# Designing an antibody Fv against ribosomal protein eL24

The target is eL24, a protein of the large ribosomal subunit. Its site spans strands, helices and loops, with many arginines and lysines beside a hydrophobic patch.

Target sequence: MEKRKCSFCGVAIEQGTGKLYARKDGTVFYFCSSKCQRNLNLGRIPRKVRWTEAGRKARGKAAK

Starting Fv: VH: EVKLVESGGGLVKPGGSLKLSCAASGFSVDDYIMSWVRQTADKRLEWVASIGMFGGLIYSGSVKGRFTISRDIARNILYLQMSSLRSEDTAMYYCARGSDLDGYFEHWGQGTLVTVSS VL: DVVVTQTPLSLPVSLGDQASISCRSSEVDDDSDEYTDVEWYLQKPGQSPKLLIYKSSDRFPGVPDRFSGSGSGTDFTLKISRVEAEDLGVYYCFDNLYGSWKFGGGTKLEIK

Backbone model:
């Protein structure tokens, strides 16, 4: 089975762990933790958050 | 086609209550962050409240404790229960749908007018 | 409290002019775990607002390429390279920093 990444923070999720949620249009979300699900549920955007994979990438590795 | 239709606005006295509805079509209301945004007569826009995909509730400081956002997933309707209304709550109230991960107000309804006046 | 300031409040133009609208947020928060960016909305006369720009610079699908957004930190700009009649209305920036969620006061783009 392919490794899946958390839809909020981008951390790899072991097969058979984490939470999976499907929207009615077929889009699938994976969460490594309740923290990440809660952040998405509150309307936070991953690329704006400093500690996510998307946030680090959006800043062009400025975190050196 | 995404469509949002607000209703329930009207004239109400200070201290009164009113419940707004937003009928949604073309998507399910629990698949996106849904919001109420209001526009006062001077054309200023103010975010009011949002409900997340999994039911997380968020309120602006100006309405917290007085307004309740909710939804009926089976009927695909977003609600705003307004209580303890004040004259500064007078505005056009818009329902708005967010995007997946990149924006908060991709689609807007036509609005419903709430007037709070003695 | 975050304050979002748009300038100018009114921008009279002739058709075909360039137009530039500024949006400034009062907060660059080193303690925040988020970076600020803005969305831009246009409300044409008699209509609801519509999303033009998100991520400070990305055009929403269907938005003409004469619209461009730029900026970072606390200072953001929307430019219109050649104003057309359908561009008239009120432009709003929205600071989407979590917990702040403030609109600017609006800029009315109107004919001289």
């Amino acid at each position: 089975m392919e490794k899946r990444k958390c839809s909020f923070c981008g951390v790899a999720i072991e097969q058979g762990t984490g939470k999976l949620y499907a929207r009615k249009d077929g889009t699938v979300f994976y969460f490594c933790s309740s923290k990440c699900q809660r952040n998405l549920n509150l309307g936070r955007i991953p690329r704006k958050v400093r500690w996510t994979e998307a946030g680090r990438k959006a800043r062009g590795k400025a975190a050196k | 086609e995404v469509k949002l239709v607000e209703s329930g606005g009207g004239l109400v006295k200070p201290g009164g209550s009113l419940k707004l509805s937003c009928a949604a079509s073309g998507f399910s209301v629990d698949d996106y962050i849904m919001s109420w945004v209001r526009q006062t007569a001077d054309k200023r826009l103010e975010w009011v409240a949002s409900i997340g995909m999994f039911g997380g509730l968020i309120y602006s400081g100006s309405v917290k404790g007085r307004f309740t956002i909710s939804r009926d997933i089976a009927r695909n309707i977003l609600y705003l229960q307004m209580s303890s209304l004040r004259s500064e709550d007078t505005a056009m109230y818009y329902c708005a749908r967010g995007s997946d991960l990149d924006g908060y107000f991709e689609h807007w309804g036509q609005g419903t007018l709430v007037t709070v006046s003695s | 409290d975050v304050v979002v300031t748009q300038t100018p409040l009114s921008l009279p133009v002739s058709l075909g002019d360039q137009a530039s609208i500024s949006c400034r947020s009062s907060e660059v928060d080193d303690d925040s775990d988020e970076y600020t960016d803005v969305e831009w909305y246009l409300q044409k006369p008699g209509q609801s607002p519509k999303l033009l720009i998100y991520k400070s610079s990305d055009r929403f699908p269907g938005v003409p390429d004469r619209f461009s957004g730029s900026g970072s930190g606390t200072d953001f700009t929307l430019k219109i390279s050649r104003v057309e009649a359908e561009d008239l209305g009120v432009y709003y920036c929205f600071d989407n920093l979590y917990g702040s969620w403030k609109f600017g006061g609006g800029t009315k783009l109107e004919i001289k």

Nothing here was measured: all structures and binding outcomes are computed predictions. Numbering is sequential along each chain, rather than by an antibody scheme. Binder residues are marked VH or VL, and unmarked residues are the target's. Each trial modifies the incumbent, the best design so far.

## Trial 1: VH D31E

Problem: VH D31, in CDR-H1, lies against R23 and hydrogen-bonds to it and to the K24 backbone. What does the longer acid of VH D31E do?

Solution: Predicted binding is about the same, so the starting design stays. The glutamate loses those contacts and sits near the like-charged D25, which suggests they are dispensable here.

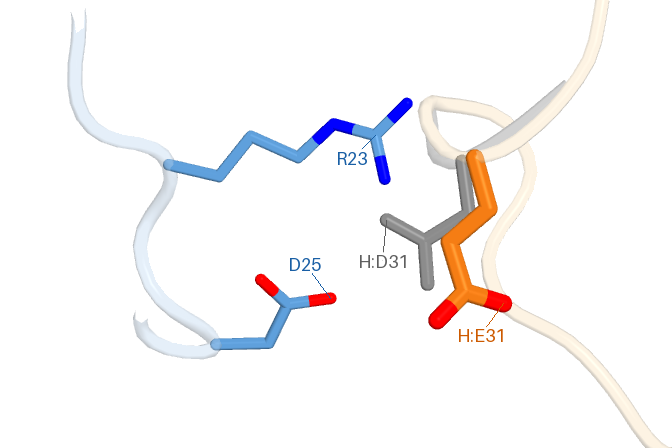
VH D31E near R23 and D25, with the old binder laid onto the new pose, the old side chain gray, the new orange and target residues blue. Here and below, any dashes link polar atoms that lie close in one sampled model; a bond that most other predictions lack is treated as absent in the text.

## Trial 2: VL Y98F

Problem: VL Y98, in CDR-L3, rests against L42 and R44. What happens when VL Y98F removes its hydroxyl?

Solution: The variant ties in silico and is set aside. Phenylalanine keeps both contacts, so the hydroxyl seems to add little.

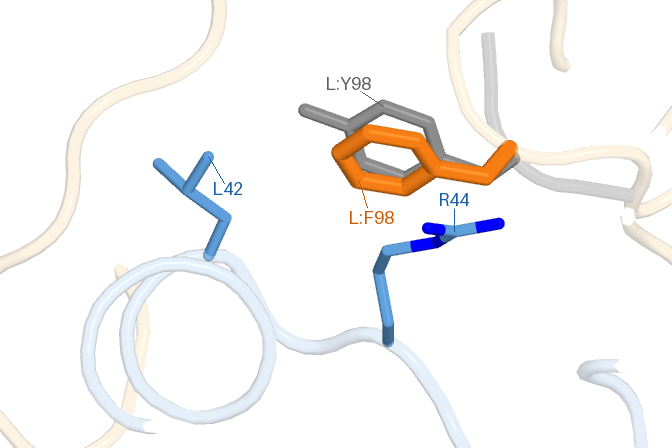
VL Y98F beside L42 and R44.

## Trial 3: VL Y35V/Y98E

Problem: VL Y35, in CDR-L1, pairs backbones with K48 and touches R50 and R59, while VL Y98 meets L42 and R44. How does VL Y35V/Y98E fare?

Solution: The prediction is level, and the incumbent stays. Valine retains the backbone pairing and its neighbours, while glutamate trades L42 for a salt bridge to R44. Neither ring appears essential.

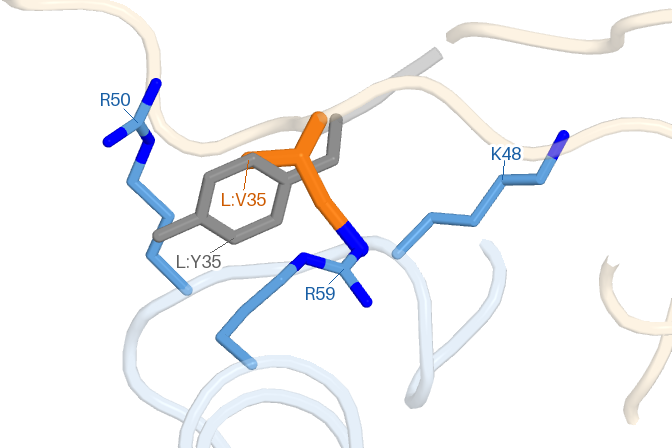
VL Y35V with K48, R50 and R59.

## Trial 4: VL D37F/L97E

Problem: VL D37 forms a salt bridge with R47, and VL L97 grazes K48. What if VL D37F/L97E moves the acid from CDR-L1 to CDR-L3?

Solution: The variant underperforms in silico and is dropped. It has no reliable pose to inspect. Losing the charge partner of R47 is a plausible cause, though neither substitution is tested alone.

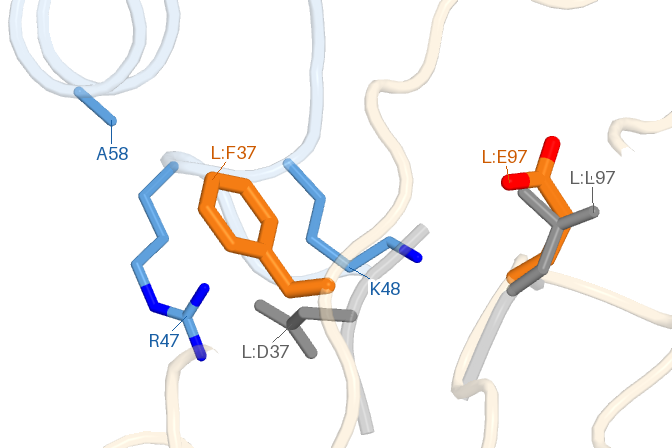
VL D37F/L97E with R47, K48 and A58.

## Trial 5: VH I58V

Problem: VH I58, in CDR-H2, leans on L42. Does shortening it with VH I58V matter?

Solution: Predicted binding hardly moves, and isoleucine stays. Valine still reaches L42, so the extra carbon seems unnecessary.

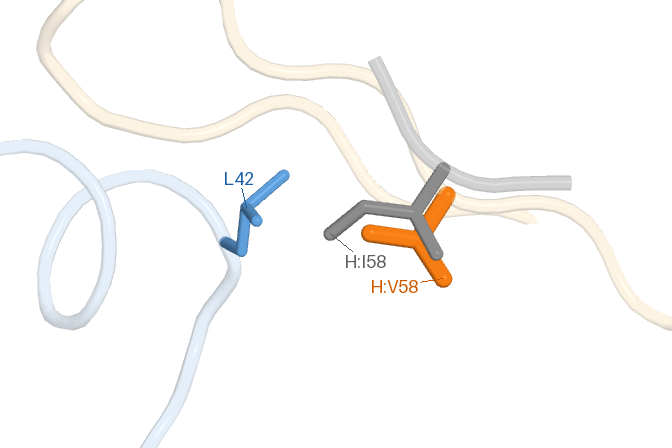
VH I58V next to L42.

## Trial 6: VH F54W/VL Y98H

Problem: VH F54 nestles among Y21, F31, Q37 and N41, and VL Y98 contacts L42 and R44. What comes of changing both rings with VH F54W/VL Y98H?

Solution: The pair is predicted to bind worse and is discarded. Its placement is uncertain. Tryptophan may be too large for the niche, but histidine could also contribute.

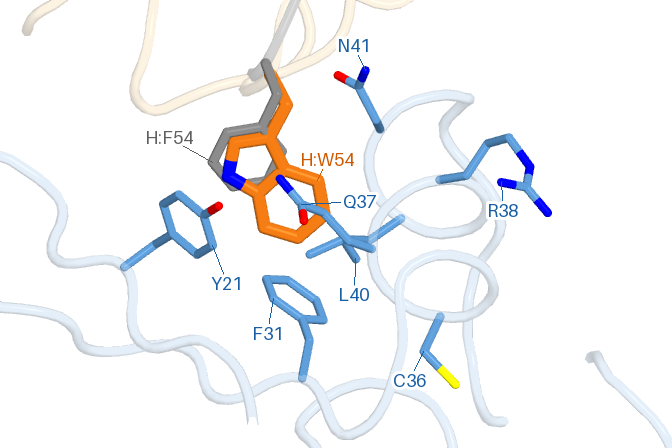
VH F54W laid onto the earlier design's pose, among residues including Y21, F31, Q37 and N41.

## Trial 7: VL D33Y/D37Y

Problem: VL D33 forms a salt bridge with R44 and hydrogen-bonds to W51 and the R50 backbone, while VL D37 pairs with R47. What does VL D33Y/D37Y do?

Solution: It brings a large predicted loss and is rejected. No dependable pose emerges, but removing two acids that face arginines probably spoils the charge match.

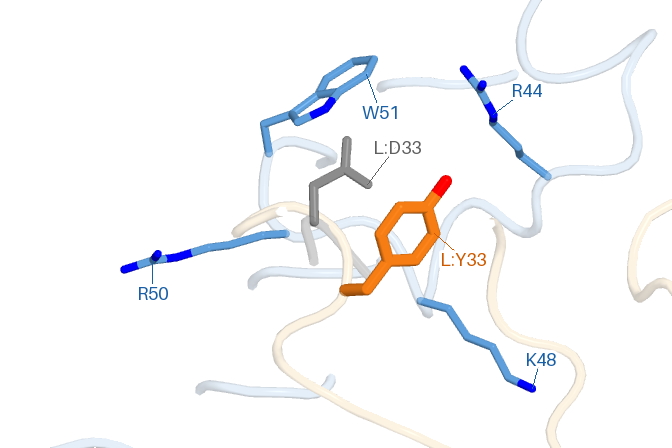
VL D33Y with R44, K48, R50 and W51.

## Trial 8: VL D33W/K55Q

Problem: VL D33 engages R44, R50 and W51, and VL K55, in CDR-L2, sits against the like-charged R47. How does neutralizing both with VL D33W/K55Q turn out?

Solution: The variant scores below the incumbent, which stays. Its contacts cannot be assigned with confidence. Any relief from repulsion may be outweighed by exchanging the aspartate for a bulky ring.

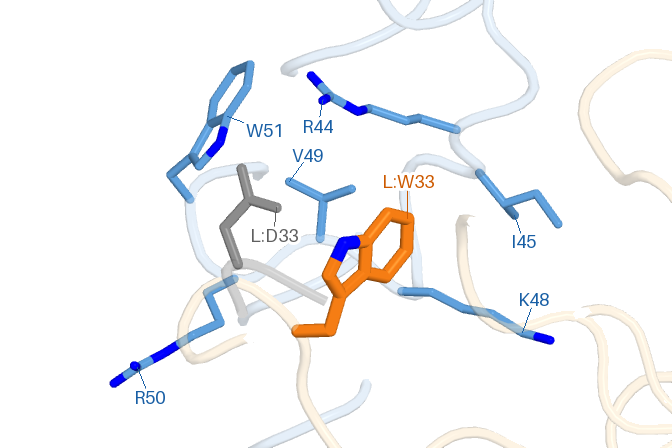
VL D33W near residues including R44, R50 and W51.

## Trial 9: VH D30R/Y104W

Problem: VH D30 pairs with K24, and VH Y104, in CDR-H3, touches I45 and bonds to the G43 backbone. What follows from VH D30R/Y104W?

Solution: The result is a computed draw, and neither is kept. Arginine hydrogen-bonds to Y21, and tryptophan rests on G43. The new contacts may offset the old, or both sets may matter little.

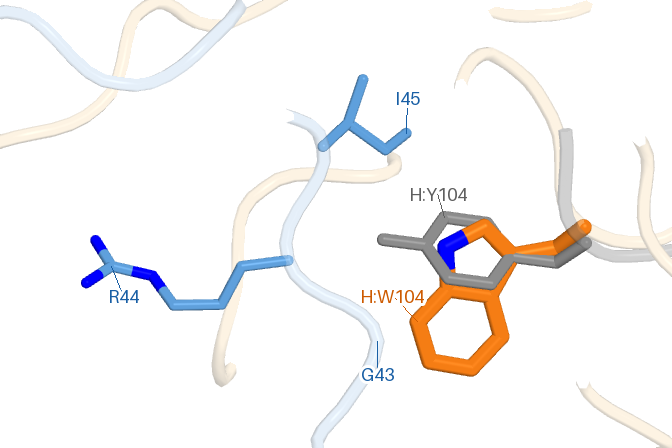
VH Y104W beside G43, R44 and I45.

## Trial 10: VH L101F/VL Y98W

Problem: VH L101 touches P46, and VL Y98 lies against L42 and R44. What does added bulk from VH L101F/VL Y98W bring?

Solution: Predicted binding is essentially unchanged, so the incumbent remains. Phenylalanine finds no lasting contact, while tryptophan keeps both neighbours and bonds to the L42 backbone. The effects may cancel.

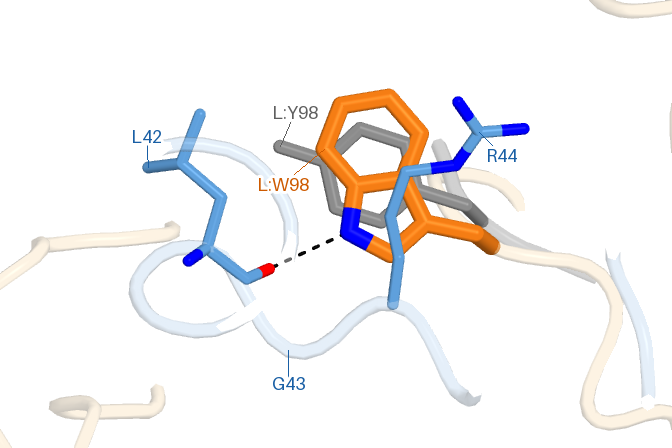
VL Y98W with L42, G43 and R44.

## Trial 11: VH L57W/VL D33S

Problem: VH L57 only brushes L42, whereas VL D33 engages R44, R50 and W51. How does VH L57W/VL D33S compare?

Solution: It comes out behind in the prediction and is dropped, with no trustworthy pose. Small and large replacements of VL D33 have now accompanied losses, which points to its charge, although each came with a second substitution.

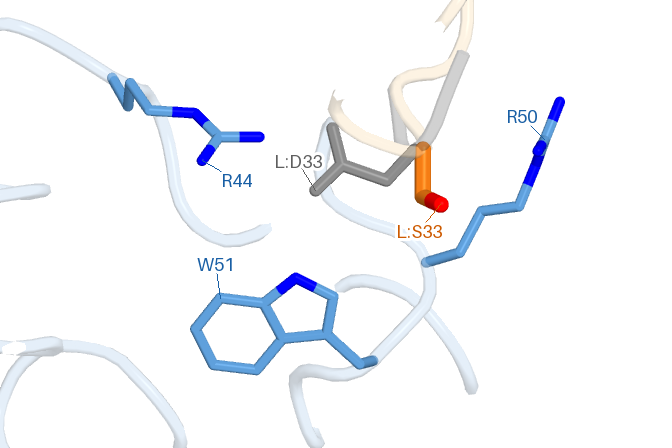
VL D33S with R44, R50 and W51.

## Trial 12: VL W101R

Problem: VL W101, in CDR-L3, scarcely reaches L42 and G43. What happens with the flexible, charged side chain of VL W101R?

Solution: It far outperforms the starting design in silico and becomes the incumbent. Arginine hydrogen-bonds to the L42 backbone, and VL D37 and VL D95 gain salt bridges to K48, while VH Y104 lets go of G43 and I45. Even a basic target offers backbone carbonyls to a donor, and removing the ring may also let the acids settle around K48.

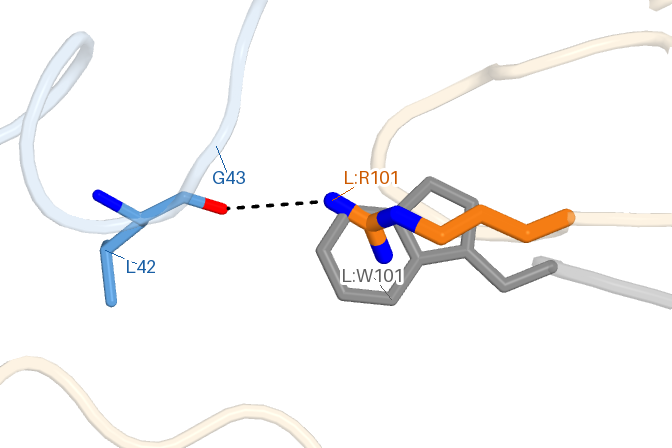
VL W101R beside L42 and G43.

## Trial 13: VH G55Y/VL E34W

Problem: VH G55 bonds through its backbone to N41, and VL E34 makes a salt bridge to R44 and a backbone bond to R50. What is the effect of VH G55Y/VL E34W?

Solution: The variant is predicted to bind far worse and is discarded. Its pose is unresolved. Tyrosine may distort the glycine-rich CDR-H2 turn, and tryptophan removes a charge partner of R44; either could be responsible.

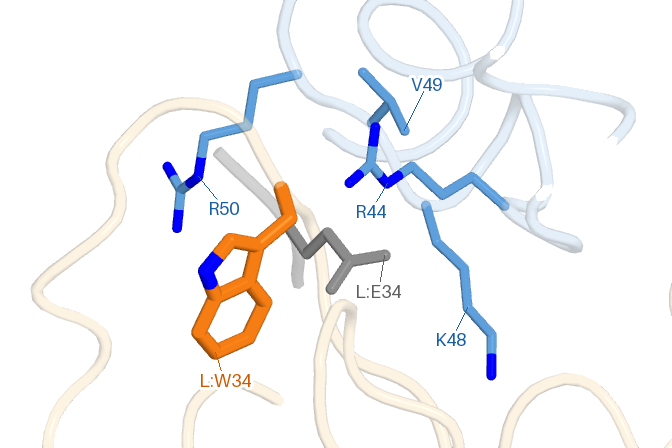
VL E34W with R44, K48, V49 and R50.

## Trial 14: VH D31E/G56A

Problem: VH D31 now contacts R23 and K24 close to the acidic D25, and the VH G56 backbone bonds to N41. What does VH D31E/G56A yield?

Solution: It gives a predicted gain, and both substitutions join the incumbent. Glutamate keeps the hydrogen bonds without the close approach to D25, and alanine adds packing against N41, though VH D30 loses its bridge to K24. Less repulsion or a snugger fit could explain the gain. VH D31E alone was neutral in the starting design, but that does not settle its share here.

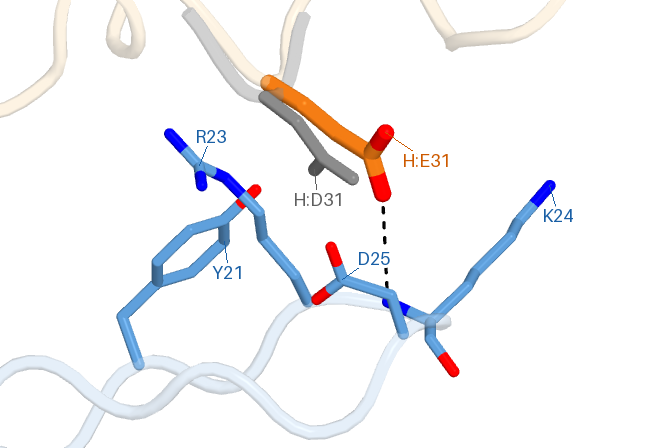
VH D31E with Y21, R23, K24 and D25.

## Trial 15: VL Y35F

Problem: VL Y35 pairs backbones with K48 and lies against K48, R50 and R59. Does VL Y35F change anything?

Solution: The two designs are about even in silico, and tyrosine stays. Phenylalanine also reaches the target's R47, G55 and A58, to no predicted benefit. The backbone pairing, which valine kept too, may matter more than the side chain.

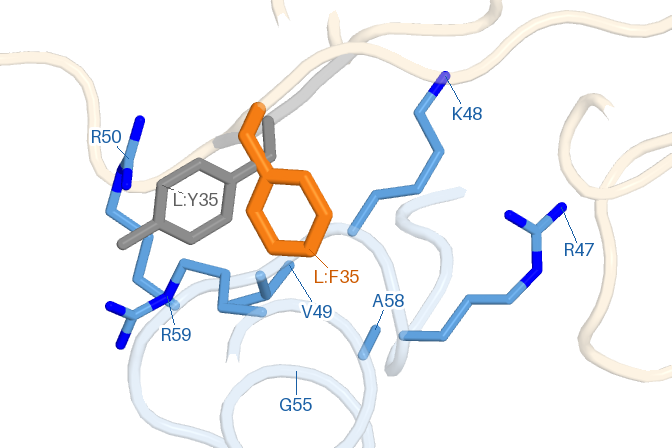
VL Y35F among target residues including R47, K48, R50, A58 and R59.

## Trial 16: VH I33F/S99A

Problem: VH I33, in CDR-H1, just skims G43, and VH S99, in CDR-H3, has no consistent target contact. How does VH I33F/S99A perform?

Solution: The pair comes out ahead in the prediction and is carried forward. Phenylalanine covers L42 and G43, plausibly because glycine leaves room for a flat ring. Alanine makes no stable contact but could help indirectly by shaping its loop.

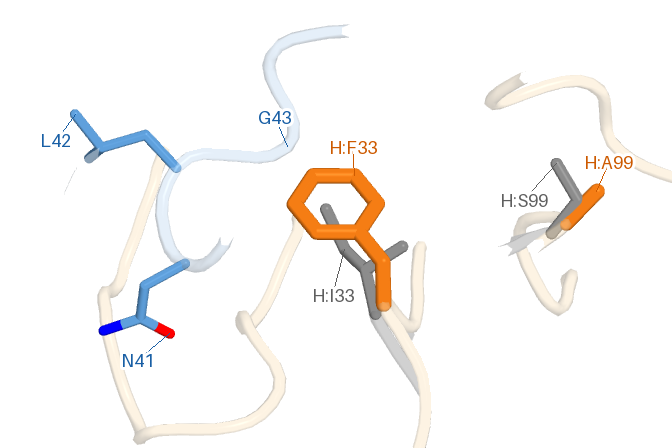
VH I33F/S99A with N41, L42 and G43.

## Trial 17: VH I58Q/VL Y35F

Problem: VH I58 touches L42, and VL Y35 now bonds to the R47 backbone alongside its earlier contacts. What results from VH I58Q/VL Y35F?

Solution: No clear difference is predicted, so the incumbent holds. Glutamine stays against L42 and bonds to its backbone, while phenylalanine gives up the R47 bond for wider packing. Both positions seem permissive.

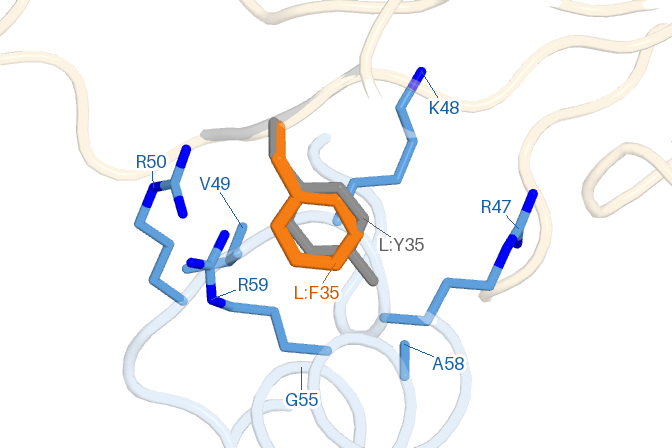
VL Y35F with nearby target residues including R47, K48, G55 and A58.

## Trial 18: VH E31D/VL T36S

Problem: VH E31 bonds to R23 and the K24 backbone, and VL T36 makes only slight contact with K48. What if VH E31D/VL T36S trims both?

Solution: The variant underperforms in silico and is not kept. Aspartate adds a hydrogen bond to Y21 and a salt bridge to K24, VH D30 regains its own bridge, and serine still grazes K48. These contacts do not explain the loss, and either substitution could be the cause.

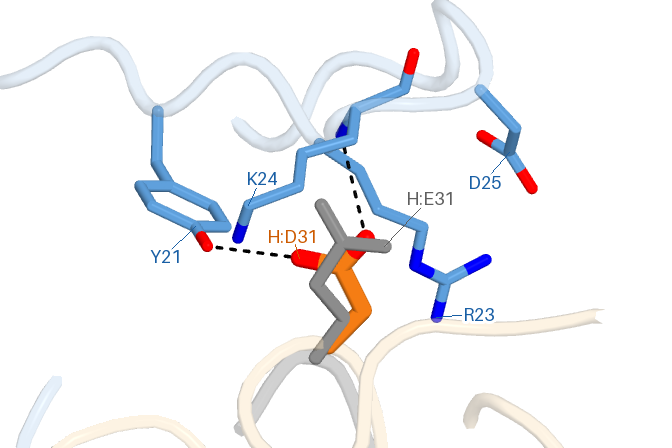
VH E31D with Y21, R23, K24 and D25.

## The final design

The best design comes from trial 16 and carries VH D31E/I33F/G56A/S99A and VL W101R. It is predicted to bind far better than the start, with a confidently modelled interface.

Final Fv: VH: EVKLVESGGGLVKPGGSLKLSCAASGFSVDEYFMSWVRQTADKRLEWVASIGMFGALIYSGSVKGRFTISRDIARNILYLQMSSLRSEDTAMYYCARGADLDGYFEHWGQGTLVTVSS VL: DVVVTQTPLSLPVSLGDQASISCRSSEVDDDSDEYTDVEWYLQKPGQSPKLLIYKSSDRFPGVPDRFSGSGSGTDFTLKISRVEAEDLGVYYCFDNLYGSRKFGGGTKLEIK

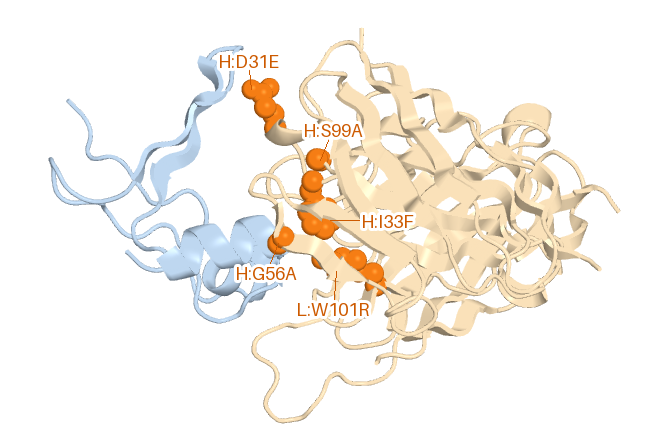
The whole final complex, with the target pale blue, the binder pale orange and side chains that differ from the start as orange spheres.

## What this target wants

The predictions favor acids facing the target's basic residues: VL D33 and VL E34 at R44, VL D37 and VH D102 at R47, VL D37 and VL D95 at K48, and VH D100 at R23. Every variant that removed the acid at VL 33, 34 or 37 fell behind, though none changed just one position.

Around N41, L42 and G43, they favor backbone hydrogen bonds and close packing. Arginine at VL 101 has the clearest support, since it was tested alone. Phenylalanine at VH 33 with alanine at VH 99, and glutamate at VH 31 with alanine at VH 56, are supported as pairs. VH M53 and VH F54 supply hydrophobic cover for Y21, F29 and F31.

VL 35, VL 98 and VH 58 accept several side chains, and extra contacts there bring no predicted gain. The changes to avoid, on this evidence, are neutralizing the contacting CDR-L1 acids and, less certainly, enlarging VH F54 or putting a large ring at VH 55.